# Fitting a nanobody to a lysine-rich helix on a RelE/ParE-family toxin

The target is a type II toxin-antitoxin system toxin of the RelE/ParE family, from Lachnospiraceae. The binder is a nanobody, and the question is which side chains suit the patch it sits on.

That patch is chemically mixed. One helix supplies Asn34, Ala37, Asp38, Ala41, Lys42, Lys44, Thr45 and Val46, and the loop after it adds Lys48 and Cys49. Small alanines leave shallow places for packing, the lysines call for acidic partners, and Asp38 is a lone negative charge among them. A binder has to satisfy all of this at once.

The structures and the binding outcomes discussed here alike came from a structure prediction model; none were measured.

Target sequence: MNYKIVYSPVAVADMGQAWDEIYEASVDFDIADNYIADLRAKLKTVSKCPKTGERLYYEGIFTGIYYVSHKKYSAFYRIRDGRIEVGRVLYNRSEHISIVIKSMDEE

Starting nanobody sequence: QVQLQESGGGLVQAGGSLRLSCVASGRIYSSDLMVWFRQAPGKERKFVAAITLSVTNYAESVKGRFTISRDNAKNTVHLQMNSLKPEDTAVYYCHSEPDSTDNEYWGKGTQVTVSS

Predicted structure:
């Protein structure tokens, strides 16, 4: 089973924001480029079995949202219609859980 | 076109280790997705581990016990299997998805048998 990875416009913007933050911390274009490339590659490593991603729970209940992490950033996705739909890419902060749920919640 | 050949399987007691190798006859690039699958008798083929660039992913049942790695100089992908269990008994298949094409390649498999 091979799932197509699709990035929402918000997720694309999130990756741009992440790139900027990484560049500001490292002052090195290659570090920022490689960091984003590795995050995208992490998604590719789950494309054969998307449920191997980490599961996002809220109050002990699975939200239906999965994620992968590379260093300090996570890419959040849903599995729908043979696709991995990436909705957000955010720095690993506990307060981002509610943002992810609200922005990706359809049920 | 890429042809894949697995080796390193065999019979081992529970708790033992094996190292599988997958040698490619064509060019393999670090950006290609390389995957190990396994298939127990009467079961469907299941994901074990994947590697591309410097990043990896594992099935939950093998995390902490198996390690996938790549030796680009030898066009080889390895699966180091430690703390083997009878449930790991299966034919292990190497699979390649080159980044530059839509093609998929499969090896013929190598048998791993873990006795209790």
């Amino acid at each position: 089973m091979n799932y197509k990875i699709v990035y929402s416009p918000v997720a694309v913007a999130d990756m741009g924001q992440a790139w900027d933050e990484i560049y500001e911390a490292s002052v090195d274009f290659d570090i920022a480029d490689n960091y984003i490339a590795d995050l995208r590659a992490k998604l590719k490593t789950v494309s054969k079995c998307p449920k191997t991603g980490e599961r996002l729970y809220y109050e002990g209940i699975f939200t239906g949202i999965y994620y992968v992490s590379h260093k300090k950033y996570s890419a959040f996705y849903r599995i729908r219609d043979g696709r991995i739909e990436v909705g957000r890419v955010l720095y690993n902060r506990s307060e981002h859980i509610s943002i992810v749920i609200k922005s990706m919640d359809e049920e | 076109q890429v042809q894949l050949q697995e080796s390193g399987g065999g019979l081992v007691q529970a708790g033992g280790s094996l190292r599988l190798s997958c040698v490619a006859s064509g060019r393999i690039y670090s950006s290609d997705l390389m995957v190990w699958f396994r298939q127990a008798p009467g079961k469907e083929r299941k994901f074990v581990a994947a590697i591309t660039l410097s990043v990896t992913n594992y099935a939950e049942s093998v995390k902490g016990r198996f390690t996938i790695s790549r030796d680009n100089a030898k066009n080889t992908v390895h699966l180091q299997m430690n703390s083997l269990k009878p449930e790991d008994t299966a034919v292990y298949y190497c699979h390649s998805e080159p980044d530059s094409t839509d093609n998929e390649y499969w090896g013929k498999g190598t048998q791993v048998t873990v006795s209790s």

Binder residues are numbered straight along the chain, not by an antibody scheme. In the starting model, CDR2 lay along the helix: Ala50, Thr52, Leu53, Val55 and Asn57 all packed there. Leu33 in CDR1 packed on the target's Lys44 and Lys48, while CDR3 brought Glu97 and Asp99 to those same two lysines. Each mutation below was made on the running best, which starts as this sequence.

## Alanine 50 to histidine, leucine 53 to valine, serine 54 to histidine

In silico, alanine 50 to histidine, leucine 53 to valine and serine 54 to histidine together should sharply lower affinity for the target. The running best stayed as it was.

Before the change, Ala50 packed on the target's Thr45, Leu53 packed on Ala41, and Ser54 only grazed Asp38. The model could not place the variant with confidence, so its new contacts are unknown. Histidine's extra bulk at position 50 may have been hard to fit, but three mutations came together and none can be singled out.

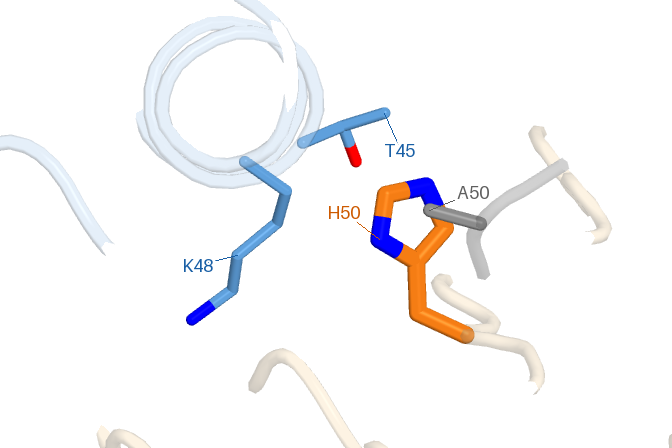
Close-up of alanine 50 to histidine near target residues Thr45 and Lys48, with the old side chain gray, the new one orange and the target's residues blue. Each close-up shows one of several predicted models, with close polar atoms joined by dashes; a bond that most other predictions lack is treated as absent in the text.

## Glutamate 97 to tyrosine

Predicted binding after glutamate 97 to tyrosine was much weaker, and the mutation was not kept.

Glu97, in CDR3, had been doing several jobs: a hydrogen bond to the target's Asn2, packing against Lys48, and a salt bridge with that same lysine. Tyrosine is neutral, so it could not have kept the salt bridge. That lost charge pairing probably contributed, though the model gave no reliable pose showing what tyrosine did instead.

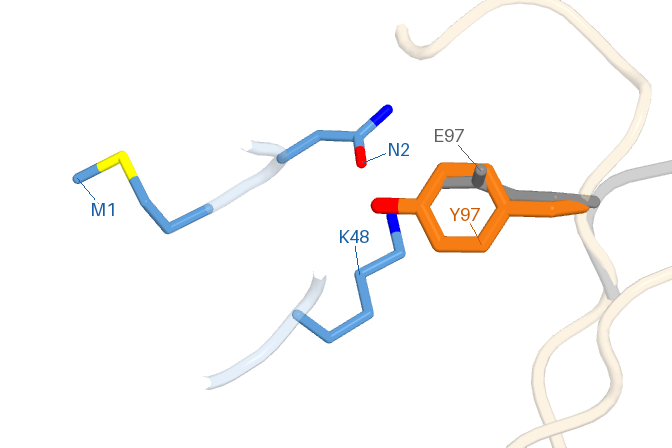
Close-up of glutamate 97 to tyrosine, with the variant laid onto the earlier design's pose and target residues Met1, Asn2 and Lys48 drawn.

## Valine 55 to tryptophan

Per the model, binding after valine 55 to tryptophan, relative to the running best, moved steeply downward. Valine stayed.

Val55 sits in CDR2 and packed on the target's Asp38, Ala41 and Lys42. Tryptophan is far larger, and the likeliest reading is that a spot filled by valine had no room for it. That remains an inference, because the predicted complex was too uncertain to show where the ring went.

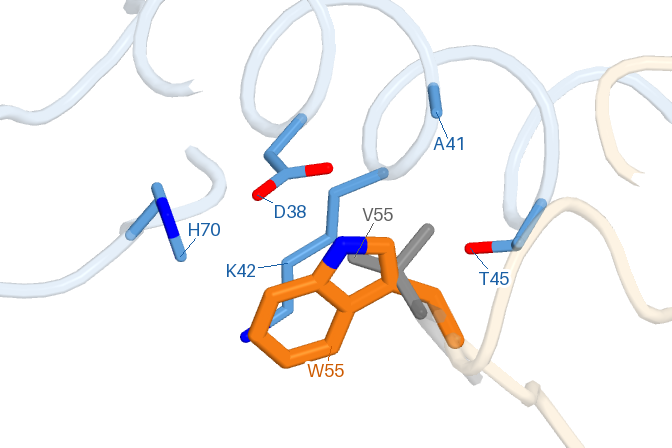
Close-up of valine 55 to tryptophan, with target residues Asp38, Ala41, Lys42, Thr45 and His70 drawn.

## Threonine 52 to glycine

The threonine 52 to glycine variant of the binder was predicted to lose a large amount of affinity. Threonine was retained.

Thr52, also in CDR2, packed on the target's Ala41 and Lys44. Glycine has no side chain to pack with, and it also tends to loosen the backbone. Either effect could have hurt here, and without a trustworthy pose the two can't be separated.

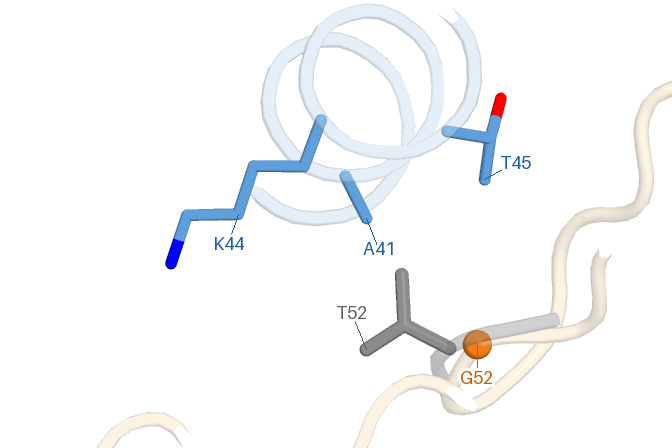
Close-up of threonine 52 to glycine, with target residues Ala41, Lys44 and Thr45 drawn.

## Serine 31 to alanine

The predicted binding call for serine 31 to alanine against the target was a gain, and the mutation was carried forward into the running best.

In CDR1, Ser31 had used its backbone, not its side chain, to hydrogen-bond to the target's Lys44. With alanine there, the model showed only a glancing contact with that lysine. Elsewhere, the binder's Ser54 picked up a hydrogen bond to Asp38. That new bond may have helped, but the contacts don't show how a change at position 31 would have produced it.

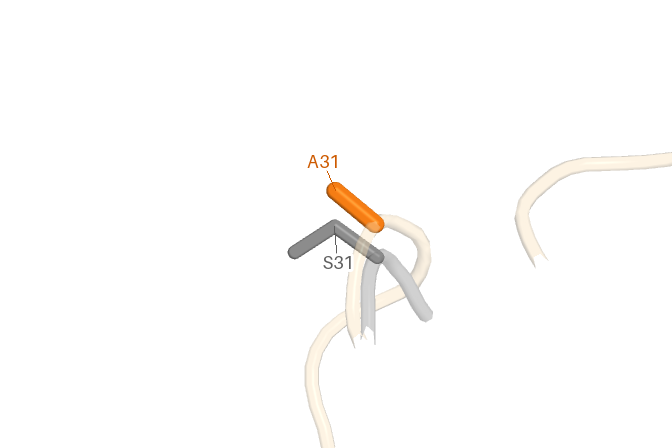
Close-up of serine 31 to alanine, where no target residue is close enough to be drawn.

## Leucine 53 to alanine

In silico, leucine 53 to alanine should greatly lower affinity for the target. Leucine was kept.

In the running best, Leu53 reached across two small target residues, Ala37 and Ala41. Alanine is also nonpolar but much shorter, so the probable cost was lost greasy contact. The model did not settle on a binding arrangement for this variant, leaving the replacement's own contacts unknown.

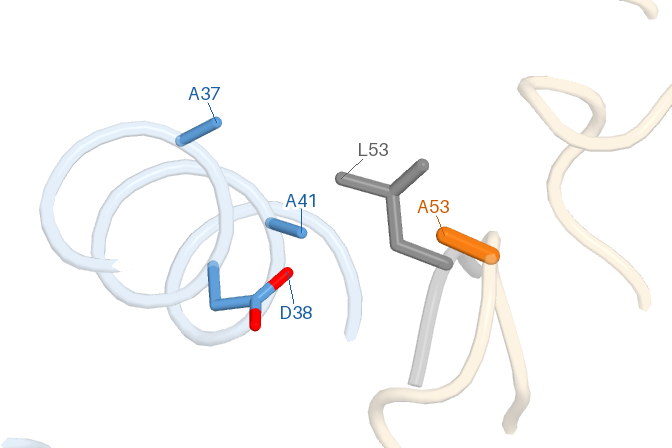
Close-up of leucine 53 to alanine, with target residues Ala37, Asp38 and Ala41 drawn.

## Serine 54 to arginine

Predicted binding after serine 54 to arginine was stronger, and arginine joined the running best.

Ser54 had been hydrogen-bonded to the target's Asp38. Arginine replaced that with a salt bridge to the same aspartate, and it also packed on Asn34 and Asp38. A long, positively charged side chain suits the one acidic residue in this stretch of helix, which plausibly accounts for the gain.

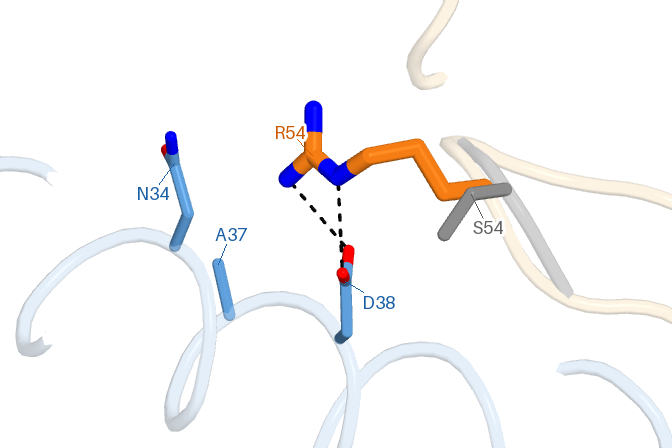
Close-up of serine 54 to arginine, with target residues Asn34, Ala37 and Asp38 drawn.

## Asparagine 103 to alanine

Per the model, binding after asparagine 103 to alanine, relative to the running best, moved neither up nor down. The asparagine stayed for now.

Although it belongs to CDR3, Asn103 had no lasting contact with the target, and neither did the alanine. With nothing at the interface to lose or gain, a flat prediction is unsurprising.

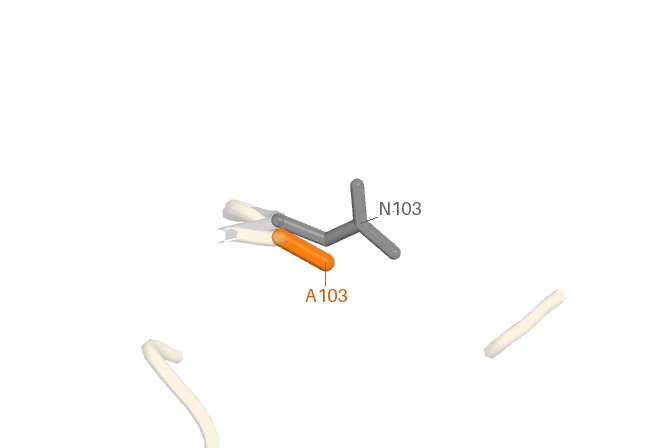
Close-up of asparagine 103 to alanine, where no target residue is close enough to be drawn.

## Arginine 54 to proline

The arginine 54 to proline variant of the binder was predicted to lose much of its affinity, so arginine remained.

Arg54 had been packing on the target's Asn34 and Asp38 and pairing with the aspartate's charge. Proline is uncharged and can't form that salt bridge. It also stiffens the backbone, which may have added to the damage, but no dependable pose was available to check.

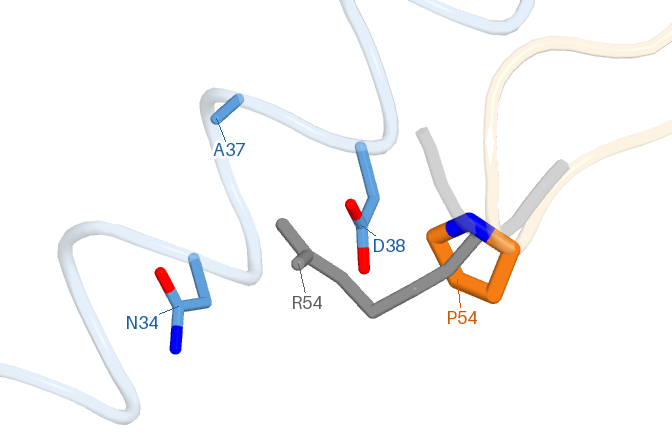
Close-up of arginine 54 to proline, with target residues Asn34, Ala37 and Asp38 drawn.

## Alanine 59 to serine

The predicted binding call for alanine 59 to serine against the target was no change, and the running best kept its alanine.

Position 59 lies toward the end of CDR2, where Ala59 just brushed the target's Thr52. Serine did the same. The added hydroxyl brought no new contact, which fits the flat result.

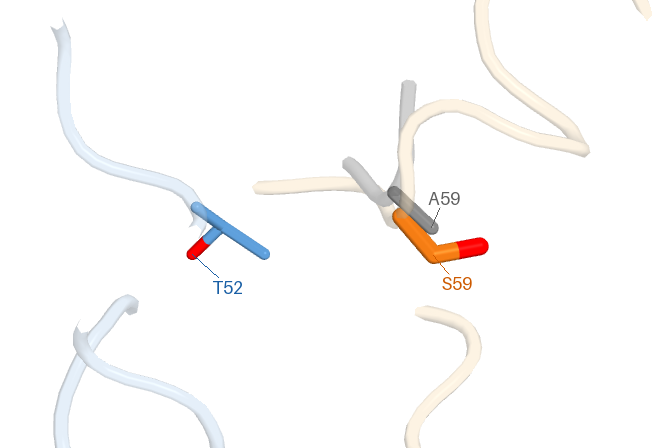
Close-up of alanine 59 to serine, with target residue Thr52 drawn.

## Threonine 52 to arginine, histidine 95 to glutamate, aspartate 99 to threonine

In silico, threonine 52 to arginine, histidine 95 to glutamate and aspartate 99 to threonine together should strongly lower affinity for the target. None of the three was carried forward.

Thr52 had packed on the target's Ala41 and Lys44, His95 had hydrogen-bonded to Lys48, and Asp99 had formed a salt bridge with Lys44. The set put a positive charge near Lys44 and took a negative one away, a poor match on paper. The model found no convincing pose, and this variant can't divide the blame.

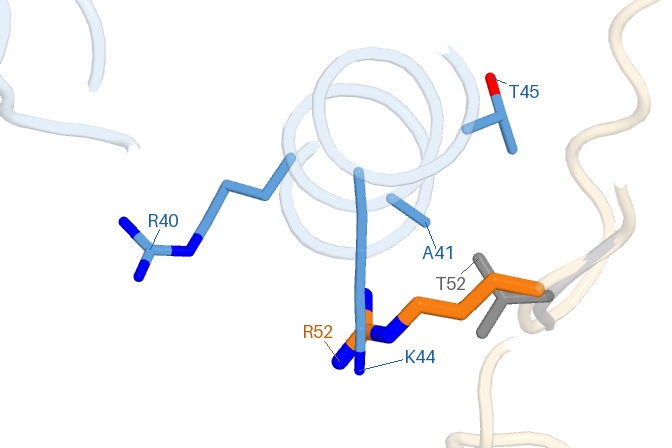
Close-up of threonine 52 to arginine, with the variant laid onto the earlier design's pose and target residues Arg40, Ala41, Lys44 and Thr45 drawn.

## Arginine 54 to tyrosine

Predicted binding after arginine 54 to tyrosine was far weaker, and arginine held its place.

Tyrosine is large and can pack, but it carries no positive charge to pair with the target's Asp38. As with proline, losing the salt bridge is the simplest explanation. The prediction was too unsure to say whether the ring still touched Asn34.

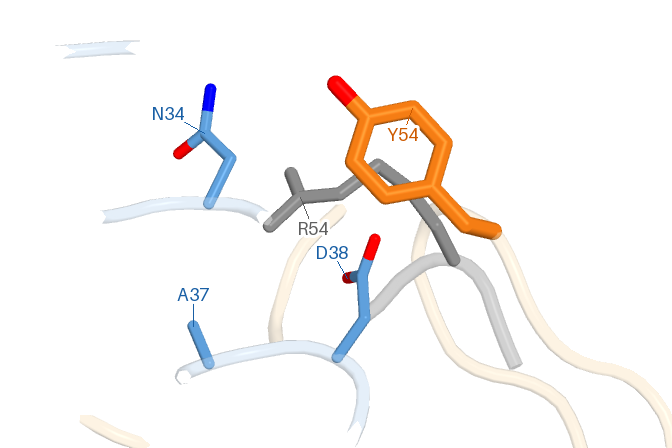
Close-up of arginine 54 to tyrosine, with target residues Asn34, Ala37 and Asp38 drawn.

## Leucine 33 to arginine, asparagine 57 to serine, aspartate 99 to asparagine

Per the model, binding after leucine 33 to arginine, asparagine 57 to serine and aspartate 99 to asparagine, relative to the running best, moved a long way downward. The running best was unchanged.

Leu33 had packed on the target's Lys44 and Lys48. Asn57 had used its side chain to hydrogen-bond to Thr45's backbone and to Thr52, while packing on Thr45 and Val46. Asp99 had paired with Lys44. Bringing in arginine and neutralizing an aspartate beside lysines would be expected to add repulsion, but the three effects can't be told apart.

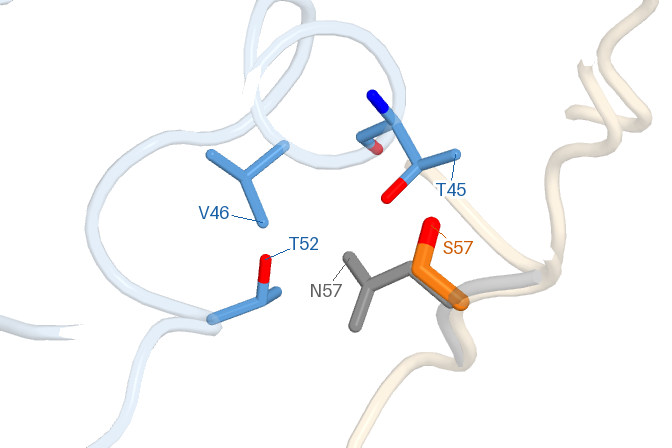
Close-up of asparagine 57 to serine, with the variant laid onto the earlier design's pose and target residues Thr45, Val46 and Thr52 drawn.

## Histidine 95 to glutamate

The histidine 95 to glutamate variant of the binder was predicted to keep its affinity. Histidine stayed in the running best.

His95 had been hydrogen-bonded to the target's Lys48, and glutamate made a salt bridge with the same lysine. One polar contact seems to have stood in for the other. This also suggests that the earlier triple mutation containing this change failed because of its other members, or because of the combination.

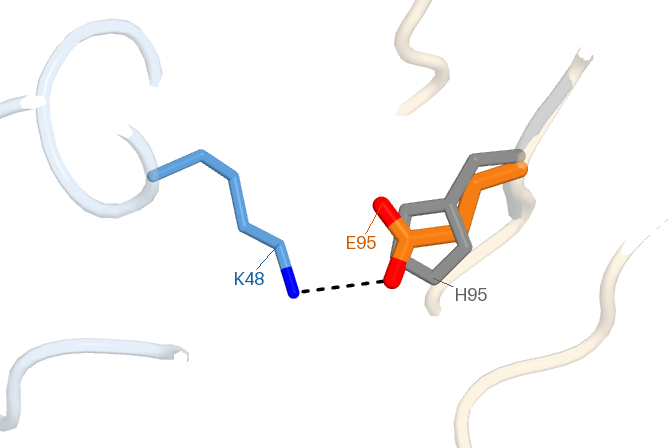
Close-up of histidine 95 to glutamate, with target residue Lys48 drawn.

## Leucine 33 to threonine

The predicted binding call for leucine 33 to threonine against the target was a heavy loss, so leucine was retained.

Leu33 had packed on the target's Lys44 and Lys48. Threonine is smaller and more polar, so it probably covered them less well. No reliable pose emerged to confirm this.

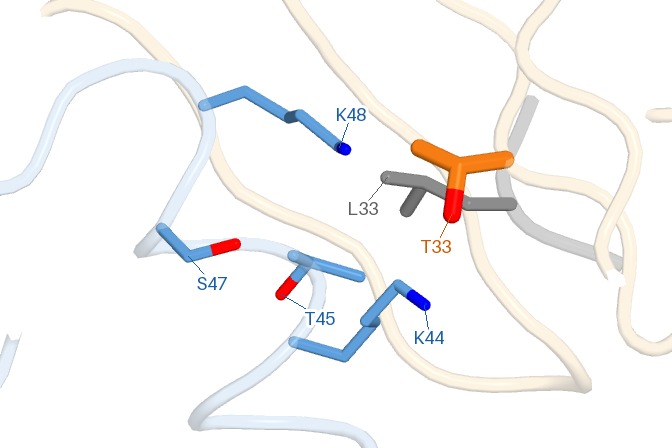
Close-up of leucine 33 to threonine, with target residues Lys44, Thr45, Ser47 and Lys48 drawn.

## Arginine 54 to glycine

In silico, arginine 54 to glycine should lower affinity for the target by a wide margin. Arginine remained in the running best.

This time the contacts were visible. Glycine had no lasting contact with the target, so the packing on Asn34 and the salt bridge with Asp38 were both gone. The neighboring Leu53 also lost its packing on Ala37. Missing charge and missing side chain together offer a reasonable explanation.

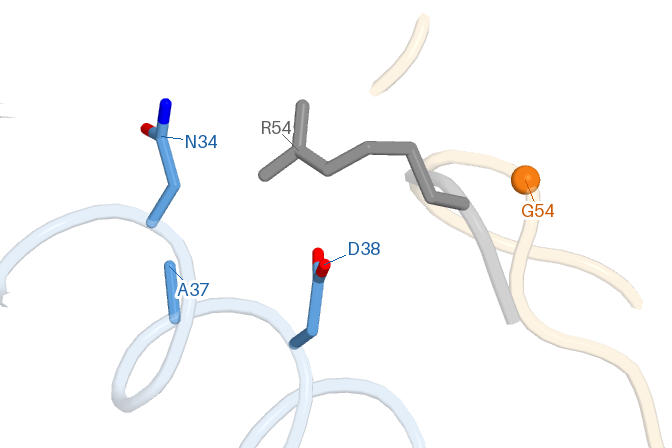
Close-up of arginine 54 to glycine, with target residues Asn34, Ala37 and Asp38 drawn.

## Leucine 33 to phenylalanine, asparagine 57 to threonine, aspartate 99 to leucine

Predicted binding after leucine 33 to phenylalanine, asparagine 57 to threonine and aspartate 99 to leucine was very much weaker. All three were dropped.

The residues replaced were again the packing leucine, the hydrogen-bonding asparagine and the aspartate paired with the target's Lys44. Leucine at 99 can't form a salt bridge, which may be part of the cost. Whether phenylalanine at 33 would be tolerated alone remains open, as the model offered no firm pose.

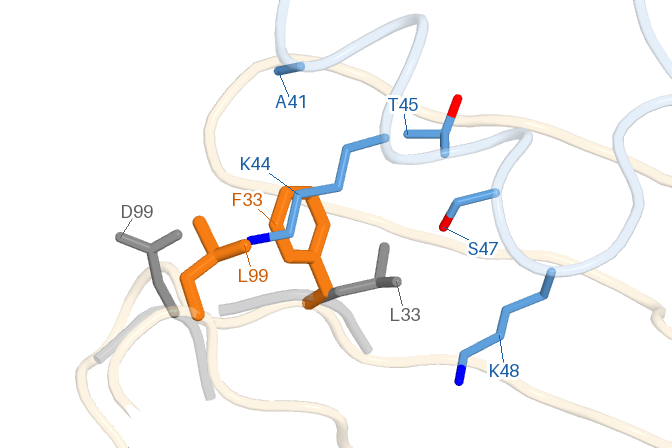
Close-up of aspartate 99 to leucine and leucine 33 to phenylalanine, with the variant laid onto the earlier design's pose and target residues Ala41, Lys44, Thr45, Ser47 and Lys48 drawn.

## Threonine 52 to alanine

Per the model, binding after threonine 52 to alanine, relative to the running best, moved upward. Alanine was carried forward.

Thr52 had packed on the target's Ala41 and Lys44; Ala52 kept only the contact with Ala41. A small nonpolar side chain appears to be enough here, whereas glycine, with none, had fared badly. Why alanine should beat threonine is not evident from the contacts.

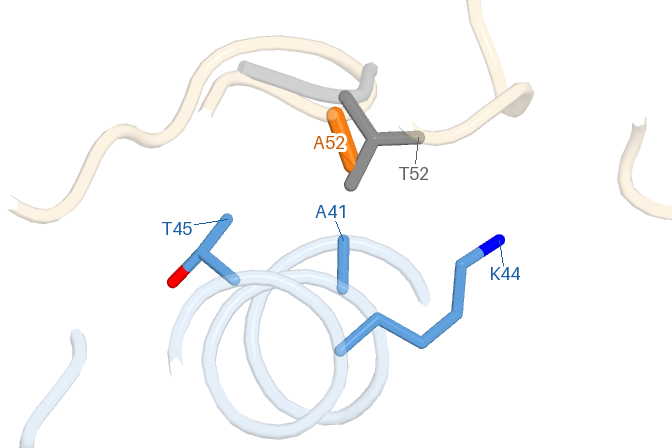
Close-up of threonine 52 to alanine, with target residues Ala41, Lys44 and Thr45 drawn.

## Methionine 34 to asparagine, threonine 101 to serine, asparagine 103 to alanine

The variant of the binder with methionine 34 to asparagine, threonine 101 to serine and asparagine 103 to alanine was predicted to gain affinity, and all three mutations entered the running best.

None of these positions had lasting contact with the target before or after. Nearby, Val35 and Phe47 gained packing on the target's Lys48, while Leu33 lost its packing there and Glu97 lost its hydrogen bond to Asn2. That mixed exchange doesn't clearly explain the gain. Asparagine 103 to alanine had been neutral alone in an earlier background, but the credit still can't be assigned.

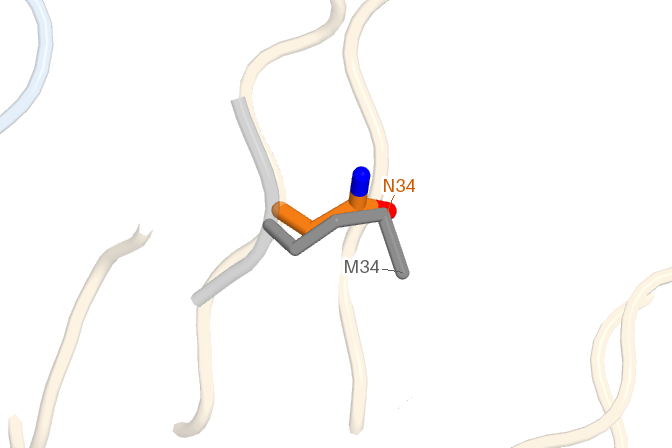
Close-up of methionine 34 to asparagine, where no target residue is close enough to be drawn.

## The overall best

The last variant was the overall best, with a large predicted improvement over the starting nanobody. It combined alanine at 31, asparagine at 34, alanine at 52, arginine at 54, serine at 101 and alanine at 103. The model was confident in its interface, where the backbone of Ala31 once more hydrogen-bonded to the target's Lys44.

Final nanobody sequence: QVQLQESGGGLVQAGGSLRLSCVASGRIYSADLNVWFRQAPGKERKFVAAIALRVTNYAESVKGRFTISRDNAKNTVHLQMNSLKPEDTAVYYCHSEPDSSDAEYWGKGTQVTVSS

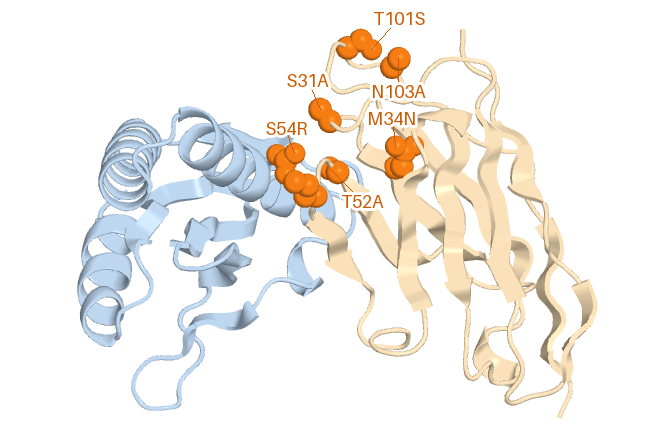
The whole final complex, with the target pale blue, the binder pale orange and the side chains that differ from the start shown as orange spheres.

## What this target wants from a binder

The predictions favor a CDR2 that lies close along the helix. Position 54 gave the clearest lesson: arginine, long and positive, suited Asp38, while proline, tyrosine and glycine all fared much worse. Beside it, position 53 wants leucine's reach over Ala37 and Ala41; alanine was too little. Position 52 wants a small side chain, with alanine favored over threonine and glycine best avoided. Arginine there failed only in company, so its own effect is unproven. Position 55 favors valine over bulky tryptophan.

Around Lys44 and Lys48, the predictions favor leucine over threonine at 33 and glutamate over tyrosine at 97. Position 95 is more forgiving, since histidine and glutamate both engaged Lys48 and were predicted to bind about equally well. Asp99 and Asn57 make sensible contacts and look worth keeping, but they were changed only alongside other residues, so their individual importance is unsettled.

Positions with little or no contact still deserve a look. Some changes there were neutral, yet alanine at 31 and the combined change at 34, 101 and 103 were predicted to help for reasons the contacts leave unclear. In general, the predictions favor matching charge to the nearest target residue, keeping nonpolar side chains over the alanines, and avoiding added bulk where a small residue already fits.